Scientist: What stands out at this site on thioredoxin 1 from the Pseudomonas syringae group is a phenylalanine, set on a helix between a lysine and a tryptophan. The binder is an antibody Fv.

The target sequence is MSVIVVNDDEFVKALEKKPPFLLAEFSRPGKNTFGEDDYSTRTGKIMDDLALEYDGKVVILRLPMESCEKTVKAYNVESVPTVIFFKQGERLETVTDFHLKFWFKTRLNEWLAQE

The starting design is VH: QVQLVQSGAEVKKPGASVKVSCKASGYTLSKYWISWVRQAPGQGLEWMGVIDNKGGKLYAQKLQGRVTMTTDTSTSTAYMELRSLRSDDTAVYYCARLTVYGDTVWGQGTTVTVSS VL: DIQMTQSPSSLSASVGDRVTITCRASEDIDDYLSWYQQKPGKAPKLLIYAASNLHTGVPSRFSGSGSGTDFTLTISSLQPEDFATYYCQQFYDPVTFGQGTKLEIK

Backbone model:
Amino acid sequence: MSVIVVNDDEFVKALEKKPPFLLAEFSRPGKNTFGEDDYSTRTGKIMDDLALEYDGKVVILRLPMESCEKTVKAYNVESVPTVIFFKQGERLETVTDFHLKFWFKTRLNEWLAQE
Amino acid sequence: QVQLVQSGAEVKKPGASVKVSCKASGYTLSKYWISWVRQAPGQGLEWMGVIDNKGGKLYAQKLQGRVTMTTDTSTSTAYMELRSLRSDDTAVYYCARLTVYGDTVWGQGTTVTVSS
Amino acid sequence: DIQMTQSPSSLSASVGDRVTITCRASEDIDDYLSWYQQKPGKAPKLLIYAASNLHTGVPSRFSGSGSGTDFTLTISSLQPEDFATYYCQQFYDPVTFGQGTKLEIK
């Protein structure tokens, strides 16, 4: 399945379902000073790929900073990109700064193997 | 400033294992990924896998089941072990520091020869 | 896996020539592409990162271009020390090298 874009209320409902593994991508896409995709946009493309590759194993949600102000405050998200990993509805890890796609794959594979 | 120094050459028989070390100087491994790449004589570069700063690993599919990559952060050393060696594992084995810009720093290489 | 195809596999050129080497990815890799130079008996050396950025200390005669699936390494005026094998590498998912291009000086 593709990444699901959510607002504050939709995010709360998604966590209440306690999916085994969920990624919350906090986004504000744009361009850097050289006119290239910024790191939030690049992370979004990586999340799009991972949602397809981990379909049925990991739920991936996109939280636009502007539409998710309550969640941003609740989890103290201060920058983009930020990806928060949830296990059974509970925060497992908060990842800031840009990371390559295989970095996320190593984390996801490690976590899936623990189950 | 950053250097990767690898262990010395190895000669092995088929069926044995080899463990190559890669020591980082000027840096701790906890901040970077280490790639392992090999090159058979007269051949191109073949990616073997990567280990990240938290011990997460991703191996080339061809090598699944035969390769193990580890790190020792106290000594800033990464290790690659290849088991059940065959003659076609004869190669130079490189470690490299992987960043968002690719493999920016390479070790000097470790020659592993597998012969009966 | 993402396949990387380099062209040509080998070429001969004279000092002063403009040399162009291409690399094609089987899938969109954005700009997650690097170019390496390798001389016999030596480890590879990074030349170009993010498809088009010159690595520190690399002569300005080297340049890279492209994004998505089609990439080019150019040497604007070939020098004797440029005799080497050149590799492209994608590192979007996970890591793949091209088969290499051997550049021989006439």

Colleague: There are no binding measurements here, so every structure and outcome is a model's prediction. That phenylalanine is F102, near the loop residues F98 and L100. Target residues have no prefix, while H: and L: mark the binder's heavy and light chains, each numbered sequentially rather than by an antibody scheme.

Scientist: What does L:Y32D do to the starting design?

Colleague: It makes it far less likely to bind, by the model. The tyrosine in CDR-L1 lies against F98 and L100, and with aspartate the model cannot place the antibody reliably. A short, charged side chain probably makes a poor cover for those hydrophobic residues. The start remains our working design.

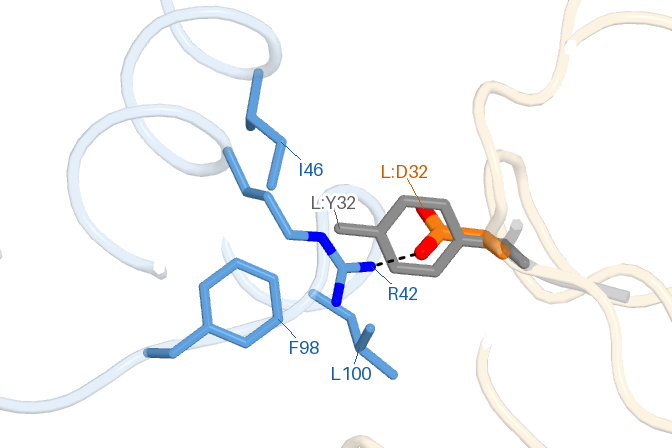
L:Y32D near R42, F98 and L100, with the old side chain in gray, the new one in orange and target residues in blue. Here and below, any dashes link polar atoms that lie close in one sampled model; the text counts only contacts that most of the models share.

Scientist: And H:K54D?

Colleague: It is predicted to be neutral. In CDR-H2, the lysine forms a salt bridge with E93 but sits near the like charge of R107. Aspartate pairs with R107 instead, so either charge seems to find a partner. We keep lysine.

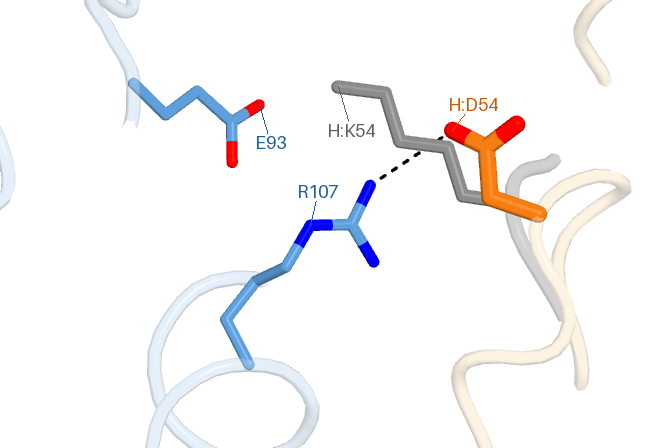
H:K54D with E93 and R107.

Scientist: How about H:G56L with L:N53K?

Colleague: The pair outperforms in silico and becomes the working design. In CDR-H2, glycine only grazes T106 and E110, whereas leucine rests against W103, T106 and R107. In CDR-L2, lysine reaches E36 for a salt bridge where asparagine has no lasting contact. L:Y32 also gains a hydrogen bond to R42. Added packing and charge pairing could both help, but I can't separate them.

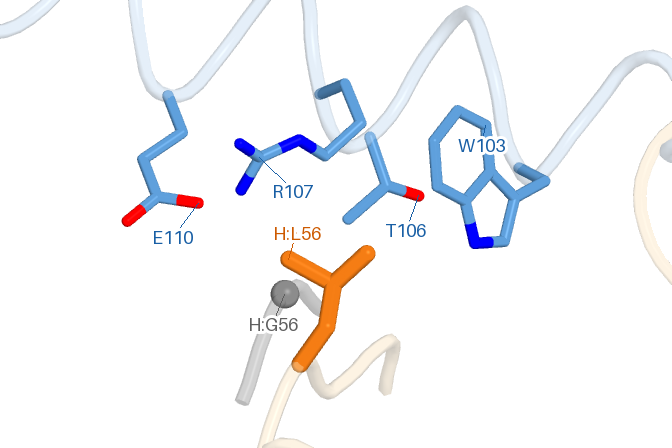
H:G56L with W103, T106, R107 and E110.

Scientist: What comes of H:L29I with H:V100L?

Colleague: That design ranks about level, and neither mutation is kept. Position H:29 in CDR-H1 has no consistent target contact either way. In CDR-H3, valine touches F98 and leucine reaches L100 as well, with no evident benefit for the pair.

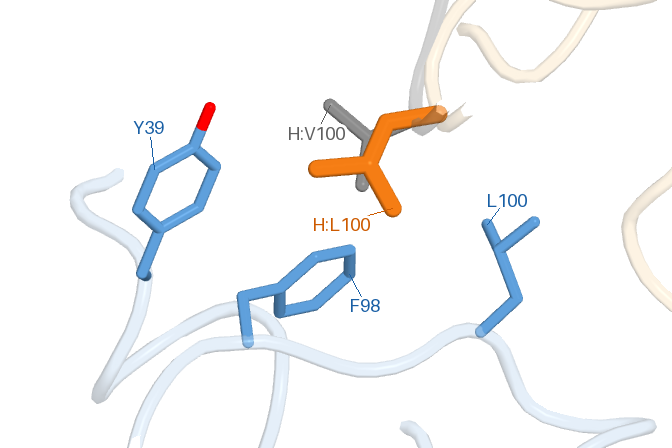
H:V100L with Y39, F98 and L100.

Scientist: What about H:W33M?

Colleague: This is predicted to be beneficial, and we carry it forward. Methionine in CDR-H1 meets F102 and W103 just as tryptophan does, while H:L98 gains contact with L100 and H:V100 with Y39. A slimmer, flexible side chain may let CDR-H3 settle closer.

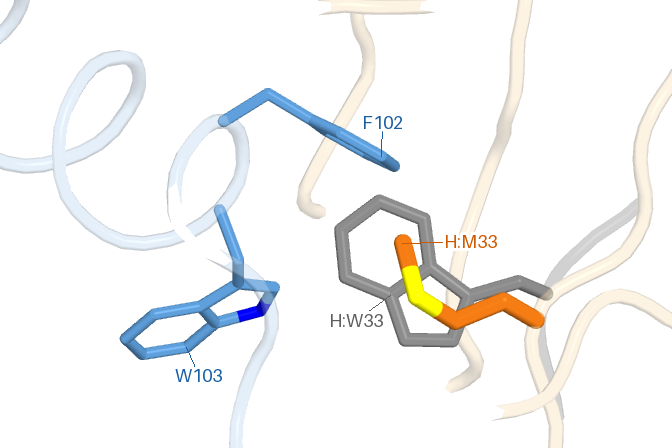
H:W33M with F102 and W103.

Scientist: And H:D52L?

Colleague: It underperforms badly in silico, so aspartate stays. This CDR-H2 residue hydrogen bonds to W103. Leucine instead touches F102, W103 and T106, while H:N53 takes up a hydrogen bond to W103 and L:F91 reaches F102. But H:V50 loses F102, and H:L98 loses both L100 and F102. I infer that leucine disturbs the fit around F102 more than its own contacts repay.

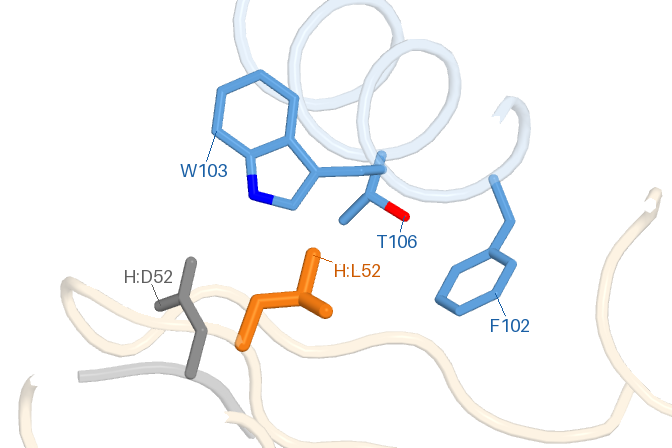
H:D52L with F102, W103 and T106.

Scientist: How does H:L56T fare alongside L:F91P?

Colleague: They rank far worse, and both are dropped. The leucine lies along W103, T106 and R107, and the CDR-L3 phenylalanine covers L100. With the replacements, no dependable binding arrangement emerges. Both reduce hydrophobic bulk, and proline may also bend the loop, so either could be responsible.

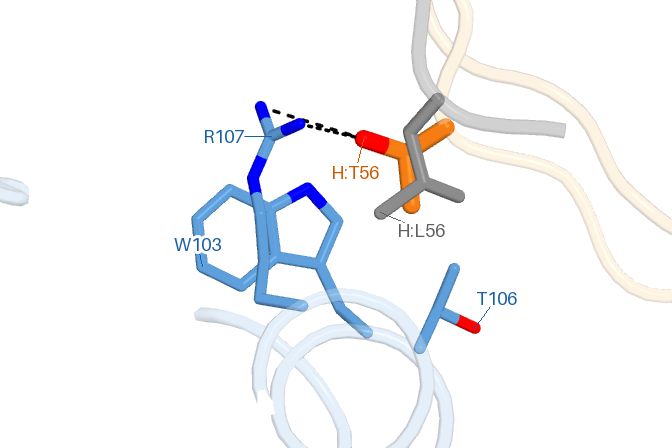
H:L56T with W103, T106 and R107.

Scientist: What happens with L:P94G?

Colleague: The design is less likely to bind, by the model. Proline in CDR-L3 sits against F102, which glycine hardly reaches, and H:V100 loses Y39. The ring probably supplies both a fitted surface and loop stiffness, and we retain it.

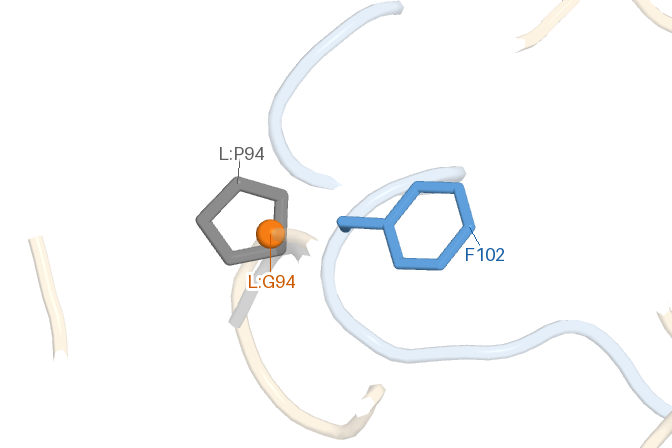
L:P94G with F102.

Scientist: And H:L98Q together with L:Y92L?

Colleague: That ranks better, giving a new working design. In CDR-L3, leucine gives up the tyrosine's hydrogen bond to D49, stays against K101, and gains a backbone-to-backbone hydrogen bond with F102. In CDR-H3, glutamine loses the leucine's contacts with L100 and F102, while H:V100 trades Y39 for L100. The backbone bond may reflect closer seating of CDR-L3, but neither mutation can be credited alone.

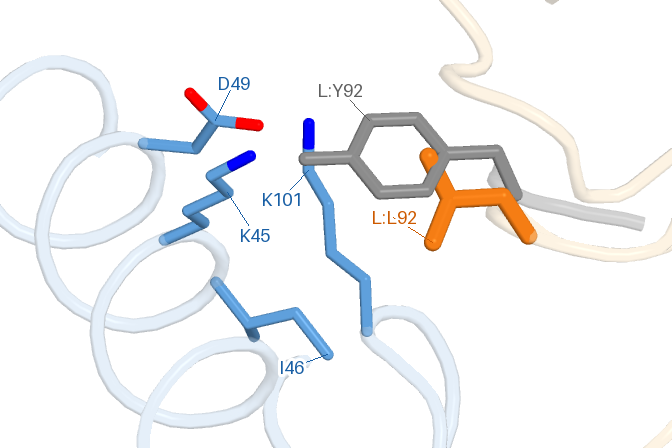
L:Y92L with K45, I46, D49 and K101.

Scientist: What does H:K31R with L:P94M give?

Colleague: The combination is predicted to be strongly deleterious and is set aside. Arginine in CDR-H1 keeps the salt bridge to D97 but not the lysine's close packing there, and methionine only brushes F102. H:M33 gains W103 and H:Q98 gains F102, yet H:V50 loses F102 and L:Y32 loses its hydrogen bond to R42. Given the glycine result, I suspect the missing proline, though arginine may contribute.

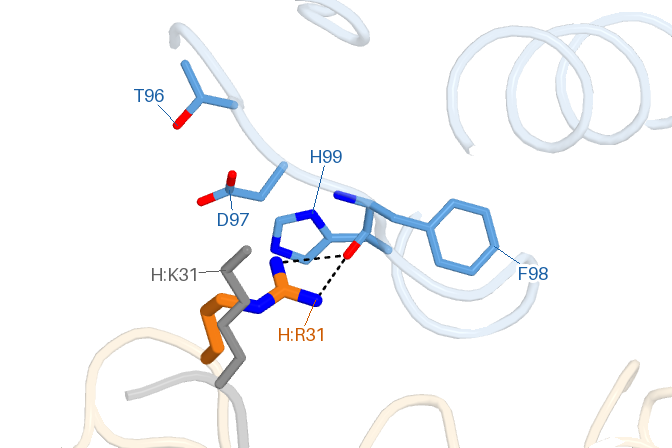
H:K31R with T96, D97, F98 and H99.

Scientist: How about L:Y32V?

Colleague: It ranks far worse, so tyrosine stays. The tyrosine hydrogen bonds to R42 and spans F98 and L100, while valine merely skims L100. Hydrophobic character apparently isn't enough without reach.

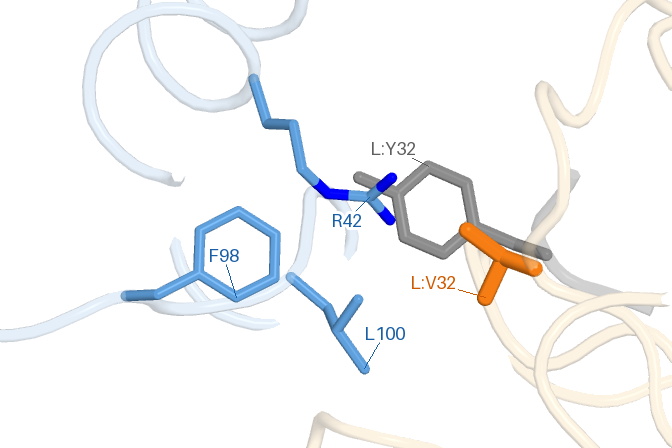
L:Y32V with R42, F98 and L100.

Scientist: And L:Y32I?

Colleague: It underperforms the working design in silico, though less severely than valine, and is not adopted. Isoleucine holds on to L100, which may explain the difference, but misses F98 and the R42 hydrogen bond. L:L92 gains contact with I46 and a backbone hydrogen bond with K101, seemingly too little to compensate.

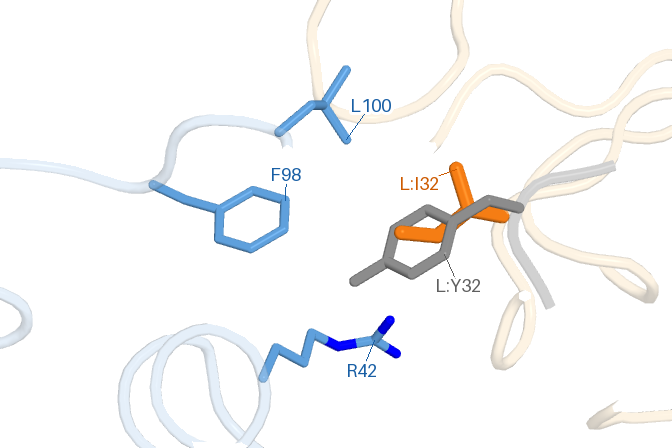
L:Y32I with R42, F98 and L100.

Scientist: What of H:V50L with L:P94F?

Colleague: By the model, that design is much less likely to bind, and we discard it. The CDR-H2 valine and CDR-L3 proline both touch F102, and with both enlarged the model finds no convincing placement. Crowding is plausible, as is losing the proline's hold on the loop, but the two mutations can't be disentangled.

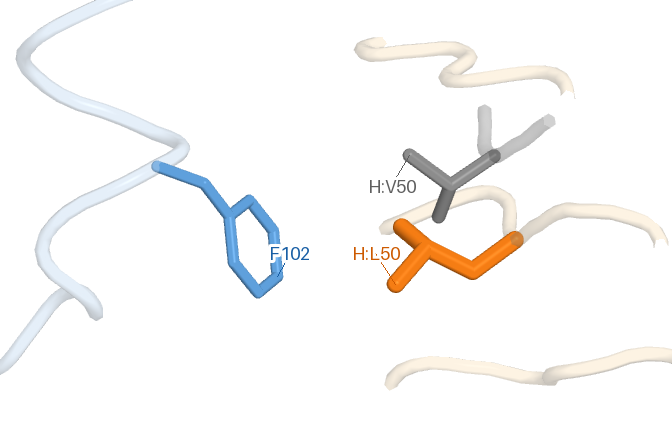
H:V50L with F102.

Scientist: What about L:D93N?

Colleague: Its predicted effect is strongly deleterious. The CDR-L3 aspartate lies against K101 and K105 and forms a salt bridge with K105, despite the nearby negative E53. Asparagine retains only the K101 contact. Since the two are similar in size, the charge probably matters more than any repulsion from E53. Aspartate stays.

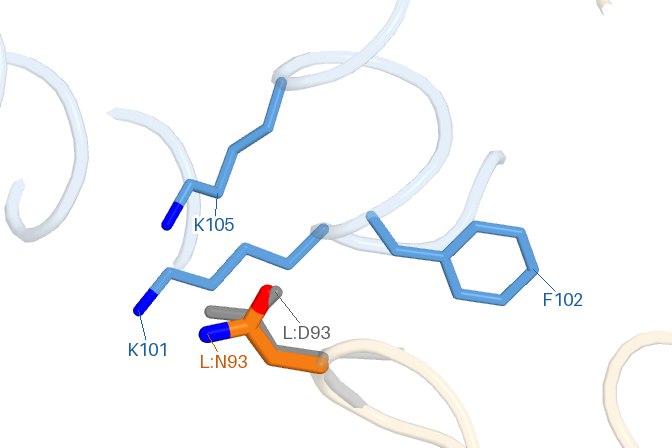
L:D93N with K101, F102 and K105.

Scientist: And L:D30F with L:D31F?

Colleague: They underperform by a wide margin in silico, and neither is kept. In CDR-L1, L:D30 is only just in reach of R42 and K45, while L:D31 forms a salt bridge with R42. The phenylalanines lean on K45 and R42 respectively, and L:L92 gains I46, but the salt bridge and the L:Y32 hydrogen bond to R42 both disappear. This basic patch seems to prefer polar, acidic partners.

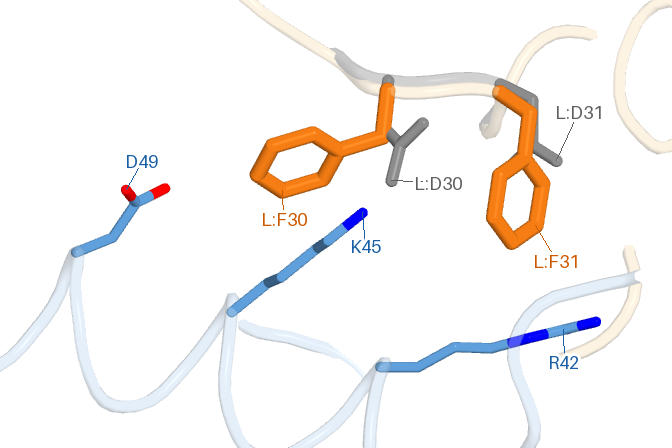
L:D30F and L:D31F with R42, K45 and D49.

Scientist: How does H:L56M compare?

Colleague: It comes out about even in silico. Methionine keeps the leucine's contacts with W103 and T106 and adds F102. Either sizeable hydrophobic side chain appears to serve, and leucine remains.

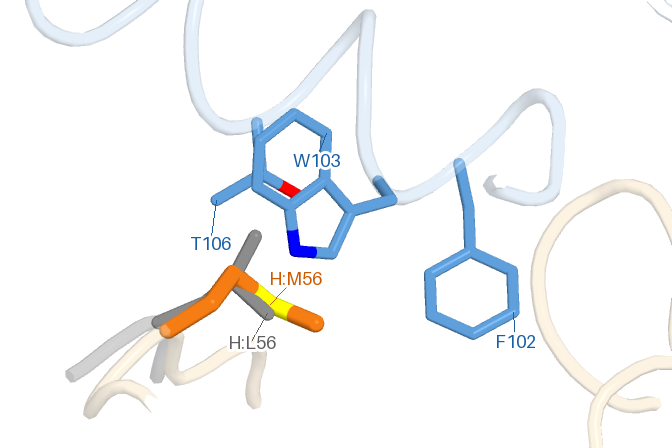
H:L56M with F102, W103 and T106.

Scientist: And L:Y32F?

Colleague: That ranks worse, leaving the working design unchanged. Phenylalanine still covers F98 and L100 but has no hydroxyl to bond with R42, and a new backbone hydrogen bond between L:L92 and K101 doesn't make up for it. With the other replacements here, this suggests that both the ring and its hydroxyl count.

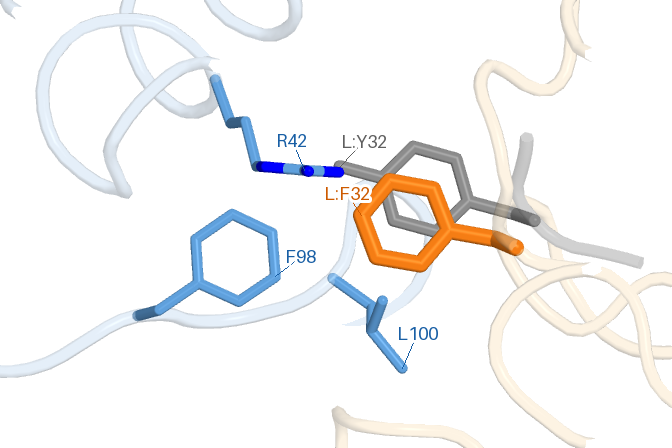
L:Y32F with R42, F98 and L100.

Scientist: Which design is best overall?

Colleague: The one carrying H:W33M, H:G56L, H:L98Q, L:N53K and L:Y92L. It ranks far better than the start, and the model is confident in its interface.

Its sequence is VH: QVQLVQSGAEVKKPGASVKVSCKASGYTLSKYMISWVRQAPGQGLEWMGVIDNKGLKLYAQKLQGRVTMTTDTSTSTAYMELRSLRSDDTAVYYCARQTVYGDTVWGQGTTVTVSS VL: DIQMTQSPSSLSASVGDRVTITCRASEDIDDYLSWYQQKPGKAPKLLIYAASKLHTGVPSRFSGSGSGTDFTLTISSLQPEDFATYYCQQFLDPVTFGQGTKLEIK

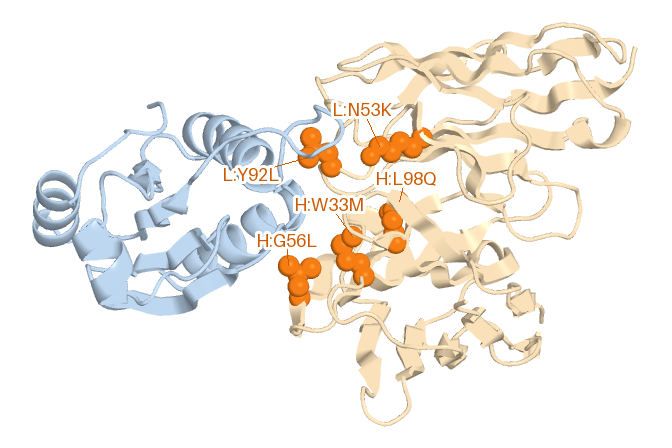
The whole final complex, with the target in pale blue, the binder in pale orange and side chains that differ from the start as orange spheres.

Scientist: So what does this target want from a binder?

Colleague: The predictions favor a closely fitted, mostly hydrophobic surround for F102, made by methionine at H:33, valine at H:50, leucine at H:58 and proline at L:94. Beside it, W103 takes a hydrogen bond from H:D52, and leucine or methionine at H:56 covers W103 and T106. F98 and L100 suit a tyrosine at L:32 that also reaches R42, supported by H:V100 and, at L100, by L:F91.

Around that core they favor complementary charges, most clearly aspartate at L:93 for K105. The best design also pairs L:D31 with R42, H:K31 with D97 and L:K53 with E36, and has a backbone hydrogen bond from L:L92 to F102, though none of these is tested alone.

The predictions argue against shrinking L:Y32, removing its hydroxyl or replacing L:P94. They also disfavor trading the aspartates at H:52, L:93 or the L:30 and L:31 pair for uncharged side chains, even where the replacement touches more of the target.